# Editing a nanobody against a PepSY domain-containing protein

The target is a PepSY domain-containing protein from the Bacillus cereus group, possibly a single domain of it: MELSKKQLLSRLNKKVNKLFSKKEQEVIQWTDDKEDKVSYSWNFQFEGLNHFLAINKRTGSITHGSYGASK

The starting binder is a nanobody of 118 residues: EVQLVESGGGLVQPGRSLTLSCAASGFTVSNRAMGWYRQAPGKQRELVAAIGTSLTDYADSVKGRFTISRDNAKNSIYLQMNSLRPEDTALYYCARLNGFFDGDADVWGQGTQVTVSS

The two are predicted to dock like this:
């Protein structure tokens, strides 16, 4: 099964909207985004933590995690 | 106050190039996904290009001809439009996006007109 880039990015955006209100999104600090062979990923800071979201290009599965205190 | 101000539109012949600029104030462009939309008369506004911190996305109709970029020092984004065609004629808007890409726009500029005609 192949998903287009647009479908993958749309799923990521839907996940962001489920995790964060529009007000919260205004204060998220976007720090990085990238593409590798298996995923698109997005890194950001919110409420003192580093967060990541990644979507698998083949399956469309999304992983969200947080780690480390941000300064 | 958050503002986006577009410039660089004009009348050009087919096959020529234009660079659109969008200066942002009231926020830092490197902290948000940004995009260019366009709206031709009688048509719906469509996303042309979007940029995150490093990733970009383009509408199929402009891929290979248009390039979005960002200059963090000038707090601005740009759209380089090459090989312009009459069907690129539209009002072009700079927008700040919620989410990663293709999210809702929450700030719009006033638009800058691009007309491609002989």
């Amino acid at each position: 099964m192949e998903l287009s880039k647009k479908q993958l990015l749309s799923r990521l955006n839907k996940k962001v909207n489920k995790l964060f209100s529009k007000k919260e999104q205004e204060v998220i600090q976007w720090t990085d985004d990238k593409e590798d062979k298996v995923s698109y990923s997005w890194n950001f800071q919110f409420e003192g933590l580093n967060h990541f979201l990644a979507i698998n290009k083949r399956t469309g599965s999304i992983t969200h995690g947080s780690y480390g205190a941000s300064k | 106050e958050v503002q986006l101000v577009e410039s660089g539109g004009g009348l050009v012949q087919p096959g020529r190039s234009l660079t659109l600029s969008c200066a942002a104030s009231g926020f830092t462009v490197s902290n948000r996904a940004m995009g260019w939309y366009r709206q031709a008369p009688g048509k719906q506004r469509e996303l042309v290009a979007a940029i995150g911190t490093s990733l970009t996305d383009y509408a199929d109709s402009v891929k290979g001809r248009f390039t979005i970029s960002r200059d963090n020092a000038k707090n601005s984004i740009y759209l380089q439009m090459n090989s312009l065609r009459p069907e690129d004629t539209a009002l072009y808007y700079c927008a700040r996006l919620n989410g990663f890409f293709d999210g809702d726009a929450d700030v719009w500029g006033q638009g800058t007109q691009v007309t491609v005609s002989s």

The target's site combines helical residues such as K5, L9, L12, N13, V16, Q25 and E26, strand residues such as D33, Y40, W42 and F44, and loop residues F20, I28, Q29 and W30. At the start, the binder's CDR1 loop meets target Q29, CDR2 gathers around target D33, and CDR3 reaches the helices.

Numbering runs sequentially along each chain and follows no antibody scheme. Every structure and binding outcome here is computed, and none is measured.

## Design 1: N to K at position 31, T to G at position 53

Does this pair of edits gain affinity?

Result: No, predicted affinity is about unchanged, and the starting design stays.

In CDR1, K31 rests against target Q29, to which asparagine made a hydrogen bond. In CDR2, G53 keeps a backbone hydrogen bond to target D33 but gives up threonine's side-chain bonds and its packing against target W30 and D32. Those contacts seem dispensable, unless the edits offset each other.

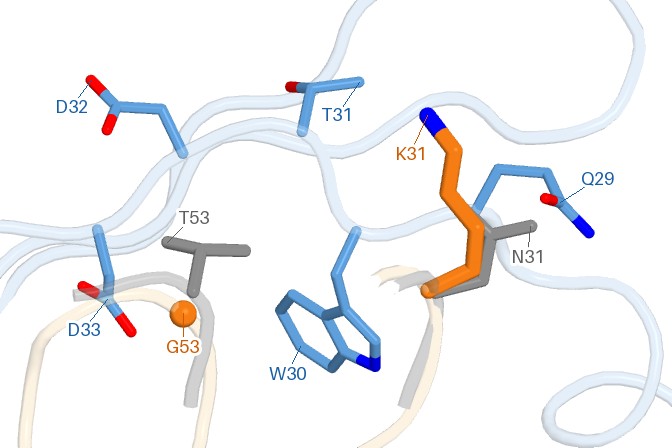
The edits at positions 31 and 53 near target Q29, W30 and D33, with old side chains gray, new ones orange and target residues blue. Throughout, dashed lines are the polar contacts of just the one model drawn; the text follows the consensus of the predictions, so the two can differ.

## Design 2: F to L at position 100

Would leucine at this CDR3 position outcompete the best design so far?

Result: Plausibly not; they look evenly matched in the prediction, and the edit is set aside.

Binder F100 lies against target L9, L12, D33 and W42. Leucine keeps target L12 and W42 and picks up N13 and W30, while binder F101 now reaches target W42. An aromatic ring appears unnecessary at position 100.

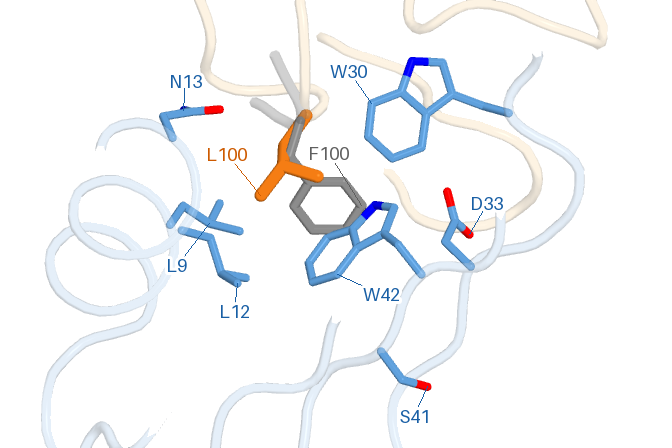
F to L at position 100, among target L9, L12, W30 and W42.

## Design 3: G to E at position 52, Y to H at position 58, F to E at position 101, G to Y at position 103

Were the binder to carry these edits, how would it fare?

Result: Likely worse than the best design so far, so none is kept.

No reliable pose emerges. Beforehand, binder G52, Y58 and G103 have little or no target contact, whereas F101 presses on target L9. Putting a charge against that leucine is a plausible cost, though the edits cannot be separated.

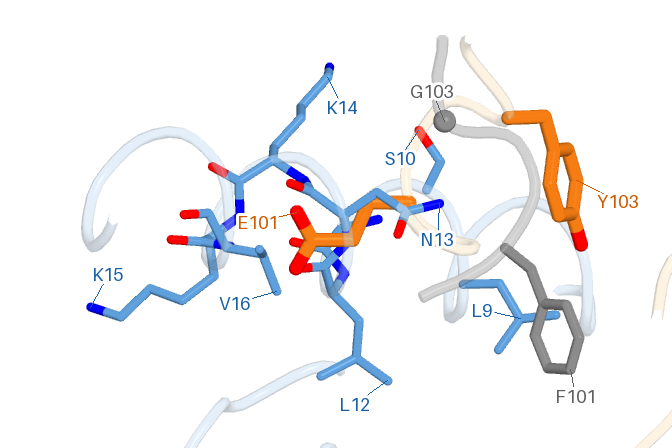
F to E at position 101 and G to Y at position 103, laid onto the earlier pose near target L9, N13 and V16.

## Design 4: G to M at position 52

Is methionine at this CDR2 position a gain-of-affinity edit?

Result: No, modelled affinity is about the same, and glycine stays.

Binder G52 only grazes target D33, while methionine reaches target W30 and W42. However, binder T53 and S54 lose hydrogen bonds to the backbone of target D33, which may cancel the benefit of the new packing.

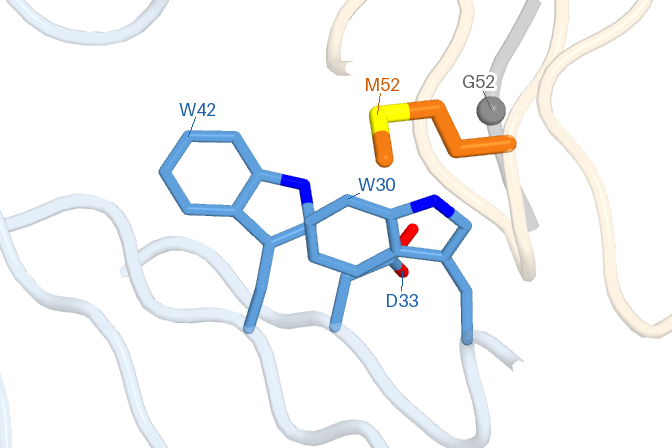
G to M at position 52, beside target W30, D33 and W42.

## Design 5: N to S at position 31, T to G at position 53, N to R at position 98

Would this variant outcompete the best design so far for the target?

Result: Yes, it is predicted to, and all three edits are carried forward.

In CDR3, N98 hardly reaches the target, but the longer R98 lies along target K22, Q25 and E26 and forms a salt bridge with E26. Binder S31 keeps the hydrogen bond to target Q29 and adds a backbone-to-backbone bond with W30. Binder G53 again sheds threonine's side-chain contacts. The charge pairing is an attractive explanation, but it is not tested alone.

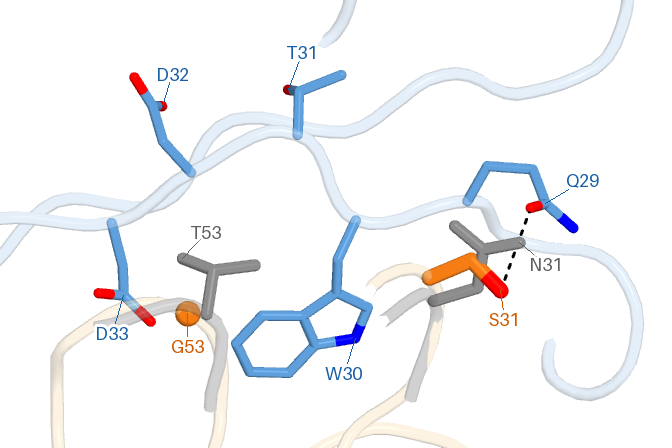
N to S at position 31 and T to G at position 53, near target Q29, W30 and D33.

## Design 6: S to K at position 31, R to K at position 32, L to I at position 55, F to L at position 100

With these edits, how would the binder fare against the target?

Result: Likely better than design 5, and it becomes the best design so far.

Binder K31 preserves the backbone pairing with target W30. Where binder R32 bonds to the backbone of target E26, K32 also reaches those of Q25 and I28, as suits an amino group among carbonyls. Binder I55 adds packing on target K34, and L100 on target L12. The gain belongs to the set as a whole.

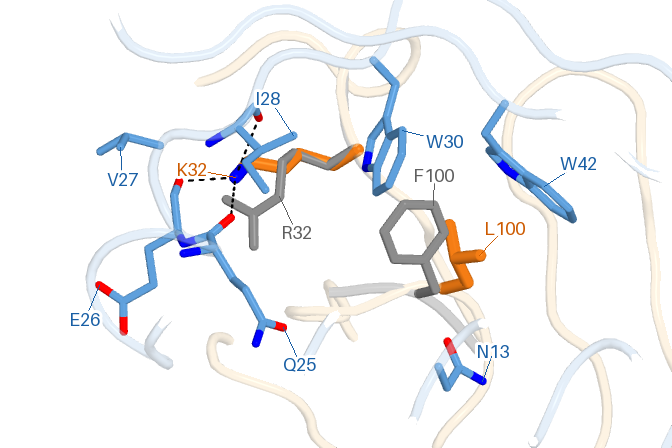
R to K at position 32 and F to L at position 100, with target Q25, E26, I28, W30 and W42.

## Design 7: S to R at position 30, K to N at position 32, R to N at position 98, D to K at position 102

Do these edits raise affinity?

Result: No, predicted affinity falls sharply, and design 6 stays.

The variant cannot be placed with confidence. Asparagine is probably too short to reproduce binder K32's bonds to the target backbone, and it lacks R98's charge for target E26. The new positive charges at positions 30 and 102, previously near target W30 and N13, may also matter.

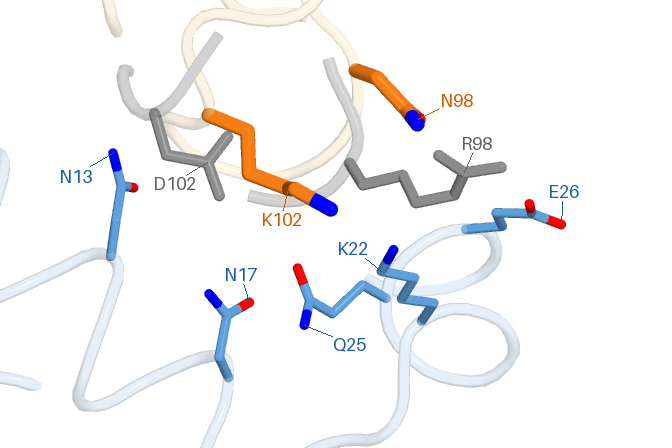
R to N at position 98 and D to K at position 102, with target N13, K22, Q25 and E26.

## Design 8: K to R at position 32, G to I at position 53, L to G at position 100, G to D at position 103

Would this combination win the target from the best design so far?

Result: No, it is predicted to lose by a wide margin and is dropped.

With no trustworthy pose, only the old contacts offer clues. Glycine removes the side chain that binder L100 sets against target L12, N13, W30 and W42. Branched I53 might also crowd target D33, and the other edits cannot be cleared of blame.

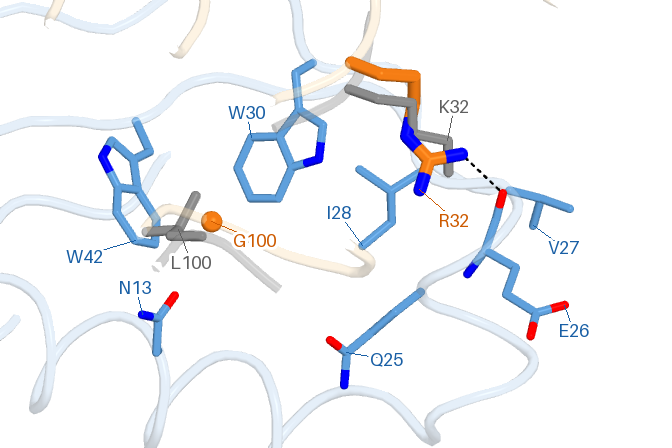
K to R at position 32 and L to G at position 100, with target N13, E26, W30 and W42.

## Design 9: G to M at position 52, I to L at position 55

Were CDR2 to carry both edits, how would the binder fare?

Result: Likely far better than the best design so far, and both are carried forward.

The pose shifts. Binder M52 packs against target L9 and makes a backbone hydrogen bond to W42. Binder L55 leaves target D33 and K34 to sit among K5, L9, Y40 and W42. This more hydrophobic fit seems to outweigh hydrogen bonds lost by binder K32 and G53.

Design 4 also pairs M52 with L55, without benefit, so their value apparently depends on the edits adopted in between.

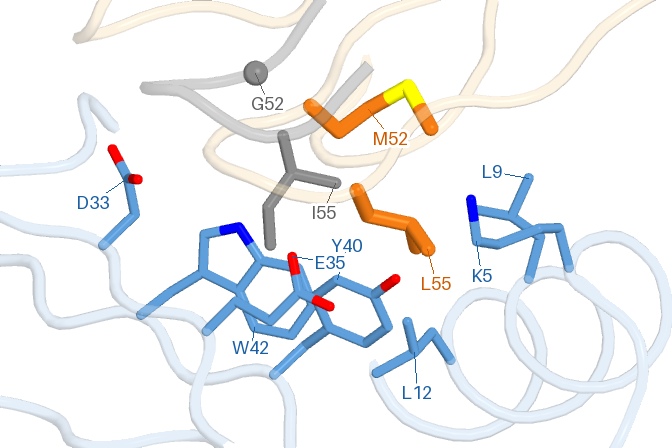
G to M at position 52 and I to L at position 55, among target K5, L9, Y40 and W42.

## Design 10: R to K at position 98

Is lysine here a gain-of-affinity edit?

Result: No, computed affinity is essentially level, and arginine stays.

Binder K98 still lies against target E26 but lacks arginine's salt bridge. That particular bridge seems inessential in this pose, at least while a long, positive side chain remains.

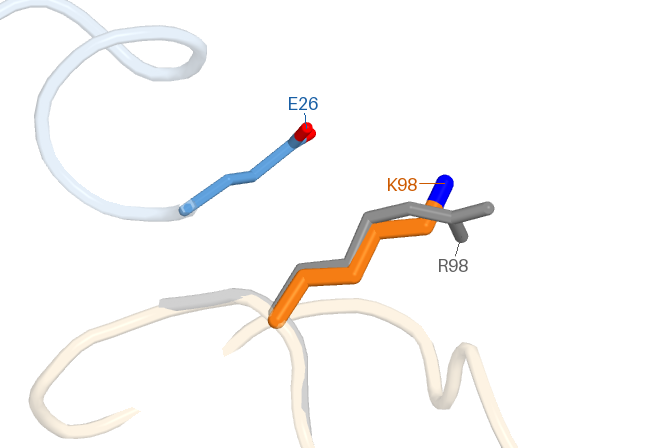
R to K at position 98, beside target E26.

## Design 11: D to S at position 57, Y to R at position 58, R to F at position 98, G to K at position 99

Would this variant outcompete the best design so far?

Result: No, it is expected to lose heavily, and design 9 stays.

The edits remove the salt bridges from binder D57 to target K6 and from binder R98 to target E26. They also put arginine at position 58, whose backbone bonds to the positive target K6. Poorer charge matching is a reasonable guess, but there is no dependable pose to check it against.

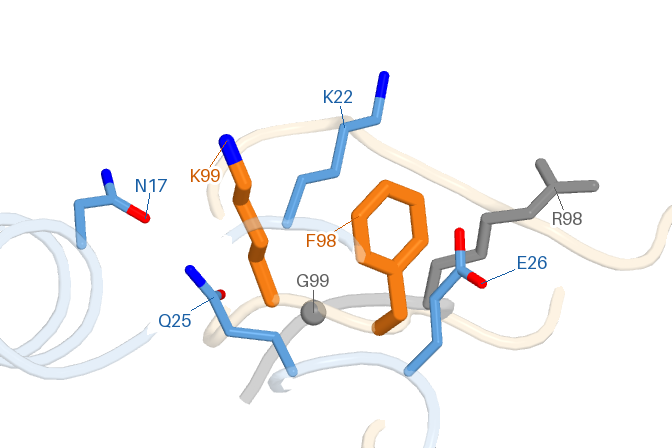
R to F at position 98 and G to K at position 99, near target K22, Q25 and E26.

## Design 12: K to V at position 32, G to H at position 53, S to R at position 54, G to S at position 99

How would a binder with these edits compare with the best design so far?

Result: Likely far worse, and the edits are discarded.

Its placement is uncertain. Valine cannot supply binder K32's hydrogen bond to the backbone of target E26. Binder G53 and S54 are small residues beside target D33, with serine bonding to it, so histidine and arginine may be too bulky there.

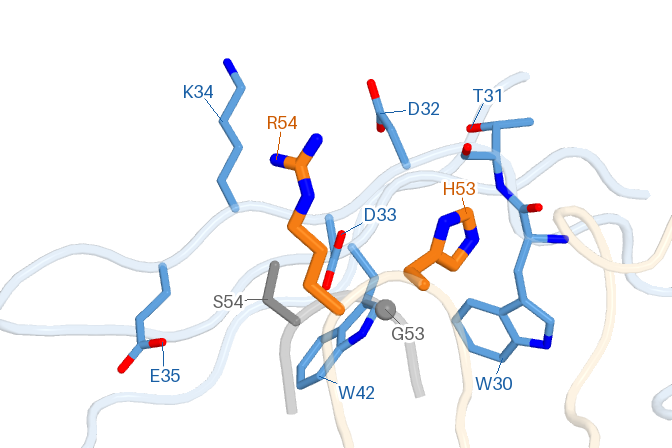
G to H at position 53 and S to R at position 54, near target W30, D33, E35 and W42.

## Design 13: K to Y at position 32, G to R at position 53, L to S at position 55, G to A at position 99

Does this set improve affinity?

Result: No, it greatly reduces predicted affinity and is not kept.

Again no convincing pose is found. Small, polar serine is a poor substitute for binder L55 against target K5, L9, Y40 and W42. Losing K32 and enlarging G53 and G99 echo design 12, so several causes are possible.

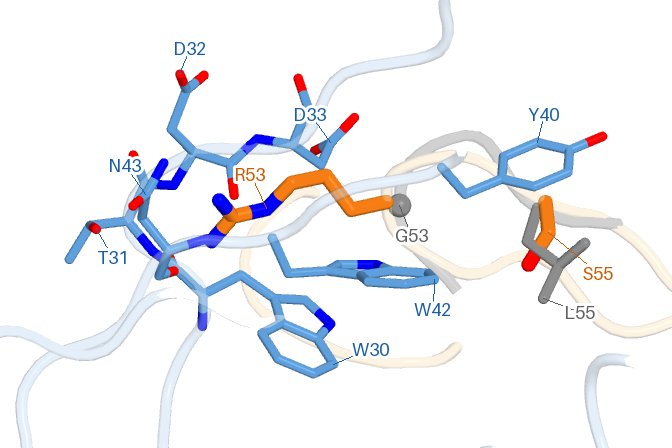
G to R at position 53 and L to S at position 55, laid onto the earlier pose near target W30, D33, Y40 and W42.

## Design 14: L to M at position 100

Would the methionine variant outcompete the best design so far?

Result: Yes, the prediction suggests it would, and the edit is carried forward.

In the shifted pose, binder L100 contacts target V16, Q25, I28 and W30. Methionine gives up W30 but reaches target F20 and F44, keeping the backbone bond to Q25. Meanwhile binder M52 gains target W30. The longer, unbranched side chain probably fits further into this hydrophobic patch.

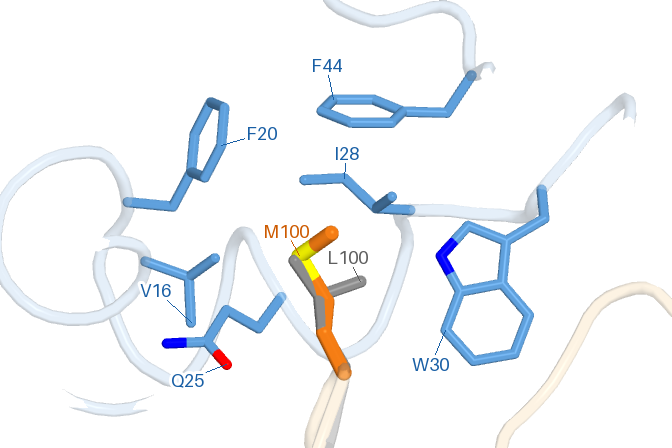
L to M at position 100, among target V16, F20, I28 and F44.

## Design 15: D to P at position 57

Were the binder to carry proline here, how would it fare?

Result: Likely on par with design 14, which stays.

Binder D57 now rests against target K5 and L9, without its earlier salt bridge to K6. Proline keeps only the L9 contact, suggesting that a negative charge here matters little.

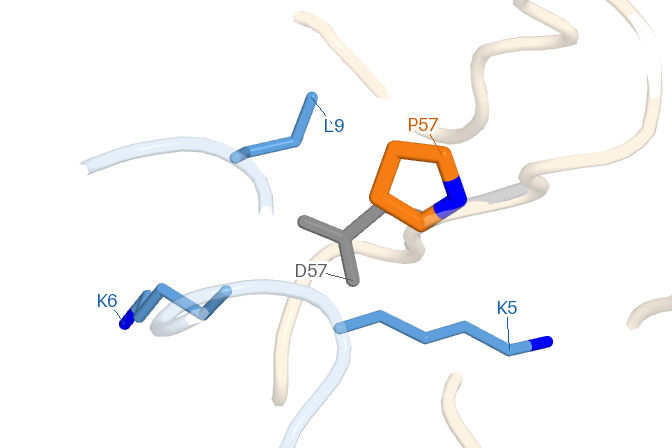
D to P at position 57, near target K5, K6 and L9.

## Design 16: G to Q at position 53, D to Y at position 57, F to Y at position 101

Do these edits bring a gain in affinity?

Result: No, modelled affinity drops steeply, and none is adopted.

Binder F101 nestles among target L9, L12, V16, W30, W42 and L53, of which tyrosine keeps only L9 and W42. Binder Q53 gains contacts along target W30 to D33, but the pose shifts, Y57 misses target K5, and M52 loses target L9 and its backbone bond to W42. Tyrosine's hydroxyl may be unwelcome in the nonpolar pocket, though any of the edits could drive the shift.

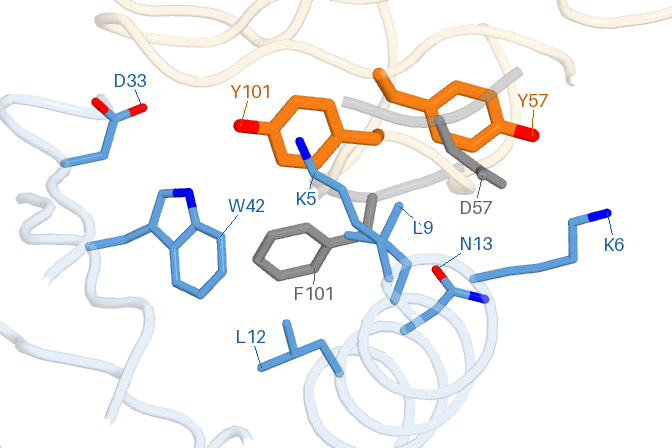
D to Y at position 57 and F to Y at position 101, with target K5, L9, L12 and W42.

## Design 17: F to M at position 101

Would methionine at this position outcompete the best design so far?

Result: No, it is predicted to lose badly, and phenylalanine stays.

Binder M101 merely brushes target L9 and abandons the rest of the pocket. Binder M52 again loses target L9 and its backbone bond to W42. This single edit isolates position 101: hydrophobicity alone seems insufficient, and the broad, rigid ring probably steadies the wider interface.

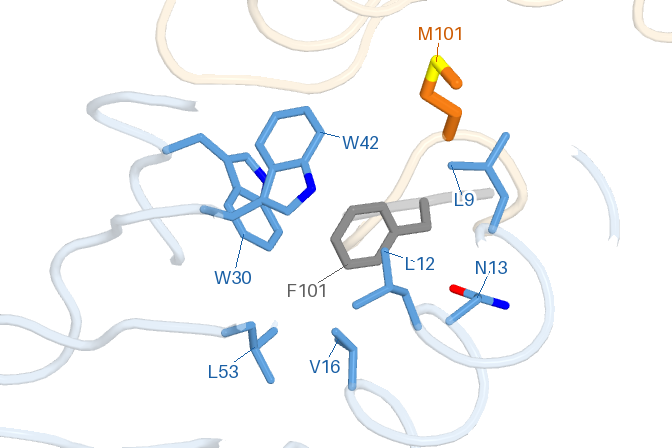
F to M at position 101, among target L9, L12, V16, W30, W42 and L53.

## Design 18: A to S at position 33

With serine at this CDR1 position, how would the binder fare?

Result: Likely level with the best design so far, so alanine stays.

Either residue makes only glancing contact with target W30. Small gains and losses elsewhere, such as target W30 passing from binder M52 to M100, appear to balance.

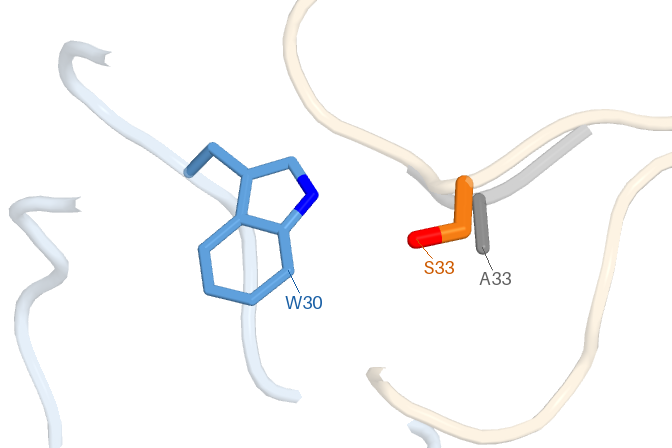
A to S at position 33, beside target W30.

## What this target wants from a binder

The overall best is design 14, predicted to bind far better than the start, with a confidently modelled interface. Its new residues are K31, K32, M52, G53, R98 and M100.

Its sequence is: EVQLVESGGGLVQPGRSLTLSCAASGFTVSKKAMGWYRQAPGKQRELVAAIMGSLTDYADSVKGRFTISRDNAKNSIYLQMNSLRPEDTALYYCARLRGMFDGDADVWGQGTQVTVSS

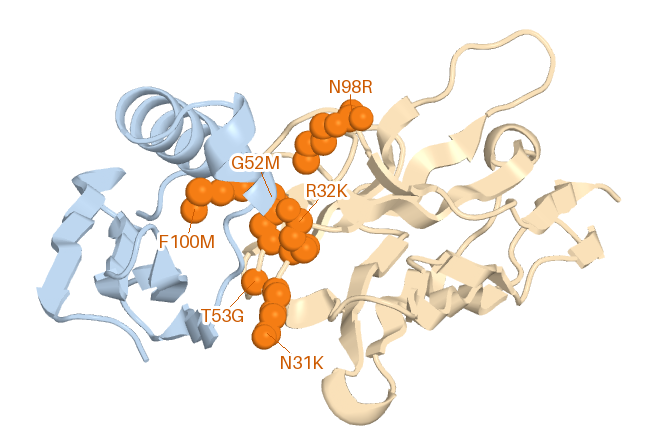
The final complex, with the target pale blue, the binder pale orange and side chains that differ from the start as orange spheres.

The predictions favor a hydrophobic core built from CDR3 and CDR2. The clearest evidence supports phenylalanine at position 101, among target L9, L12, V16, W30, W42 and L53, and methionine at position 100, reaching target F20 and F44. Binder M52 and L55 cover target L9, Y40 and W42, although that pair helps only alongside other edits.

Around this core, the favored design pairs binder K31's backbone with target W30, K32 with the backbone of target E26, and S54 with target D33. Position 98 accepts arginine or lysine against target E26. Binder position 57 tolerates proline, and position 33 serine.

The predictions argue against replacing F101. Less certainly, because those edits come in groups, they also disfavor bulky residues at positions 53 and 54, very small ones at 55 and 100, and loss of the positive side chains at 32 and 98.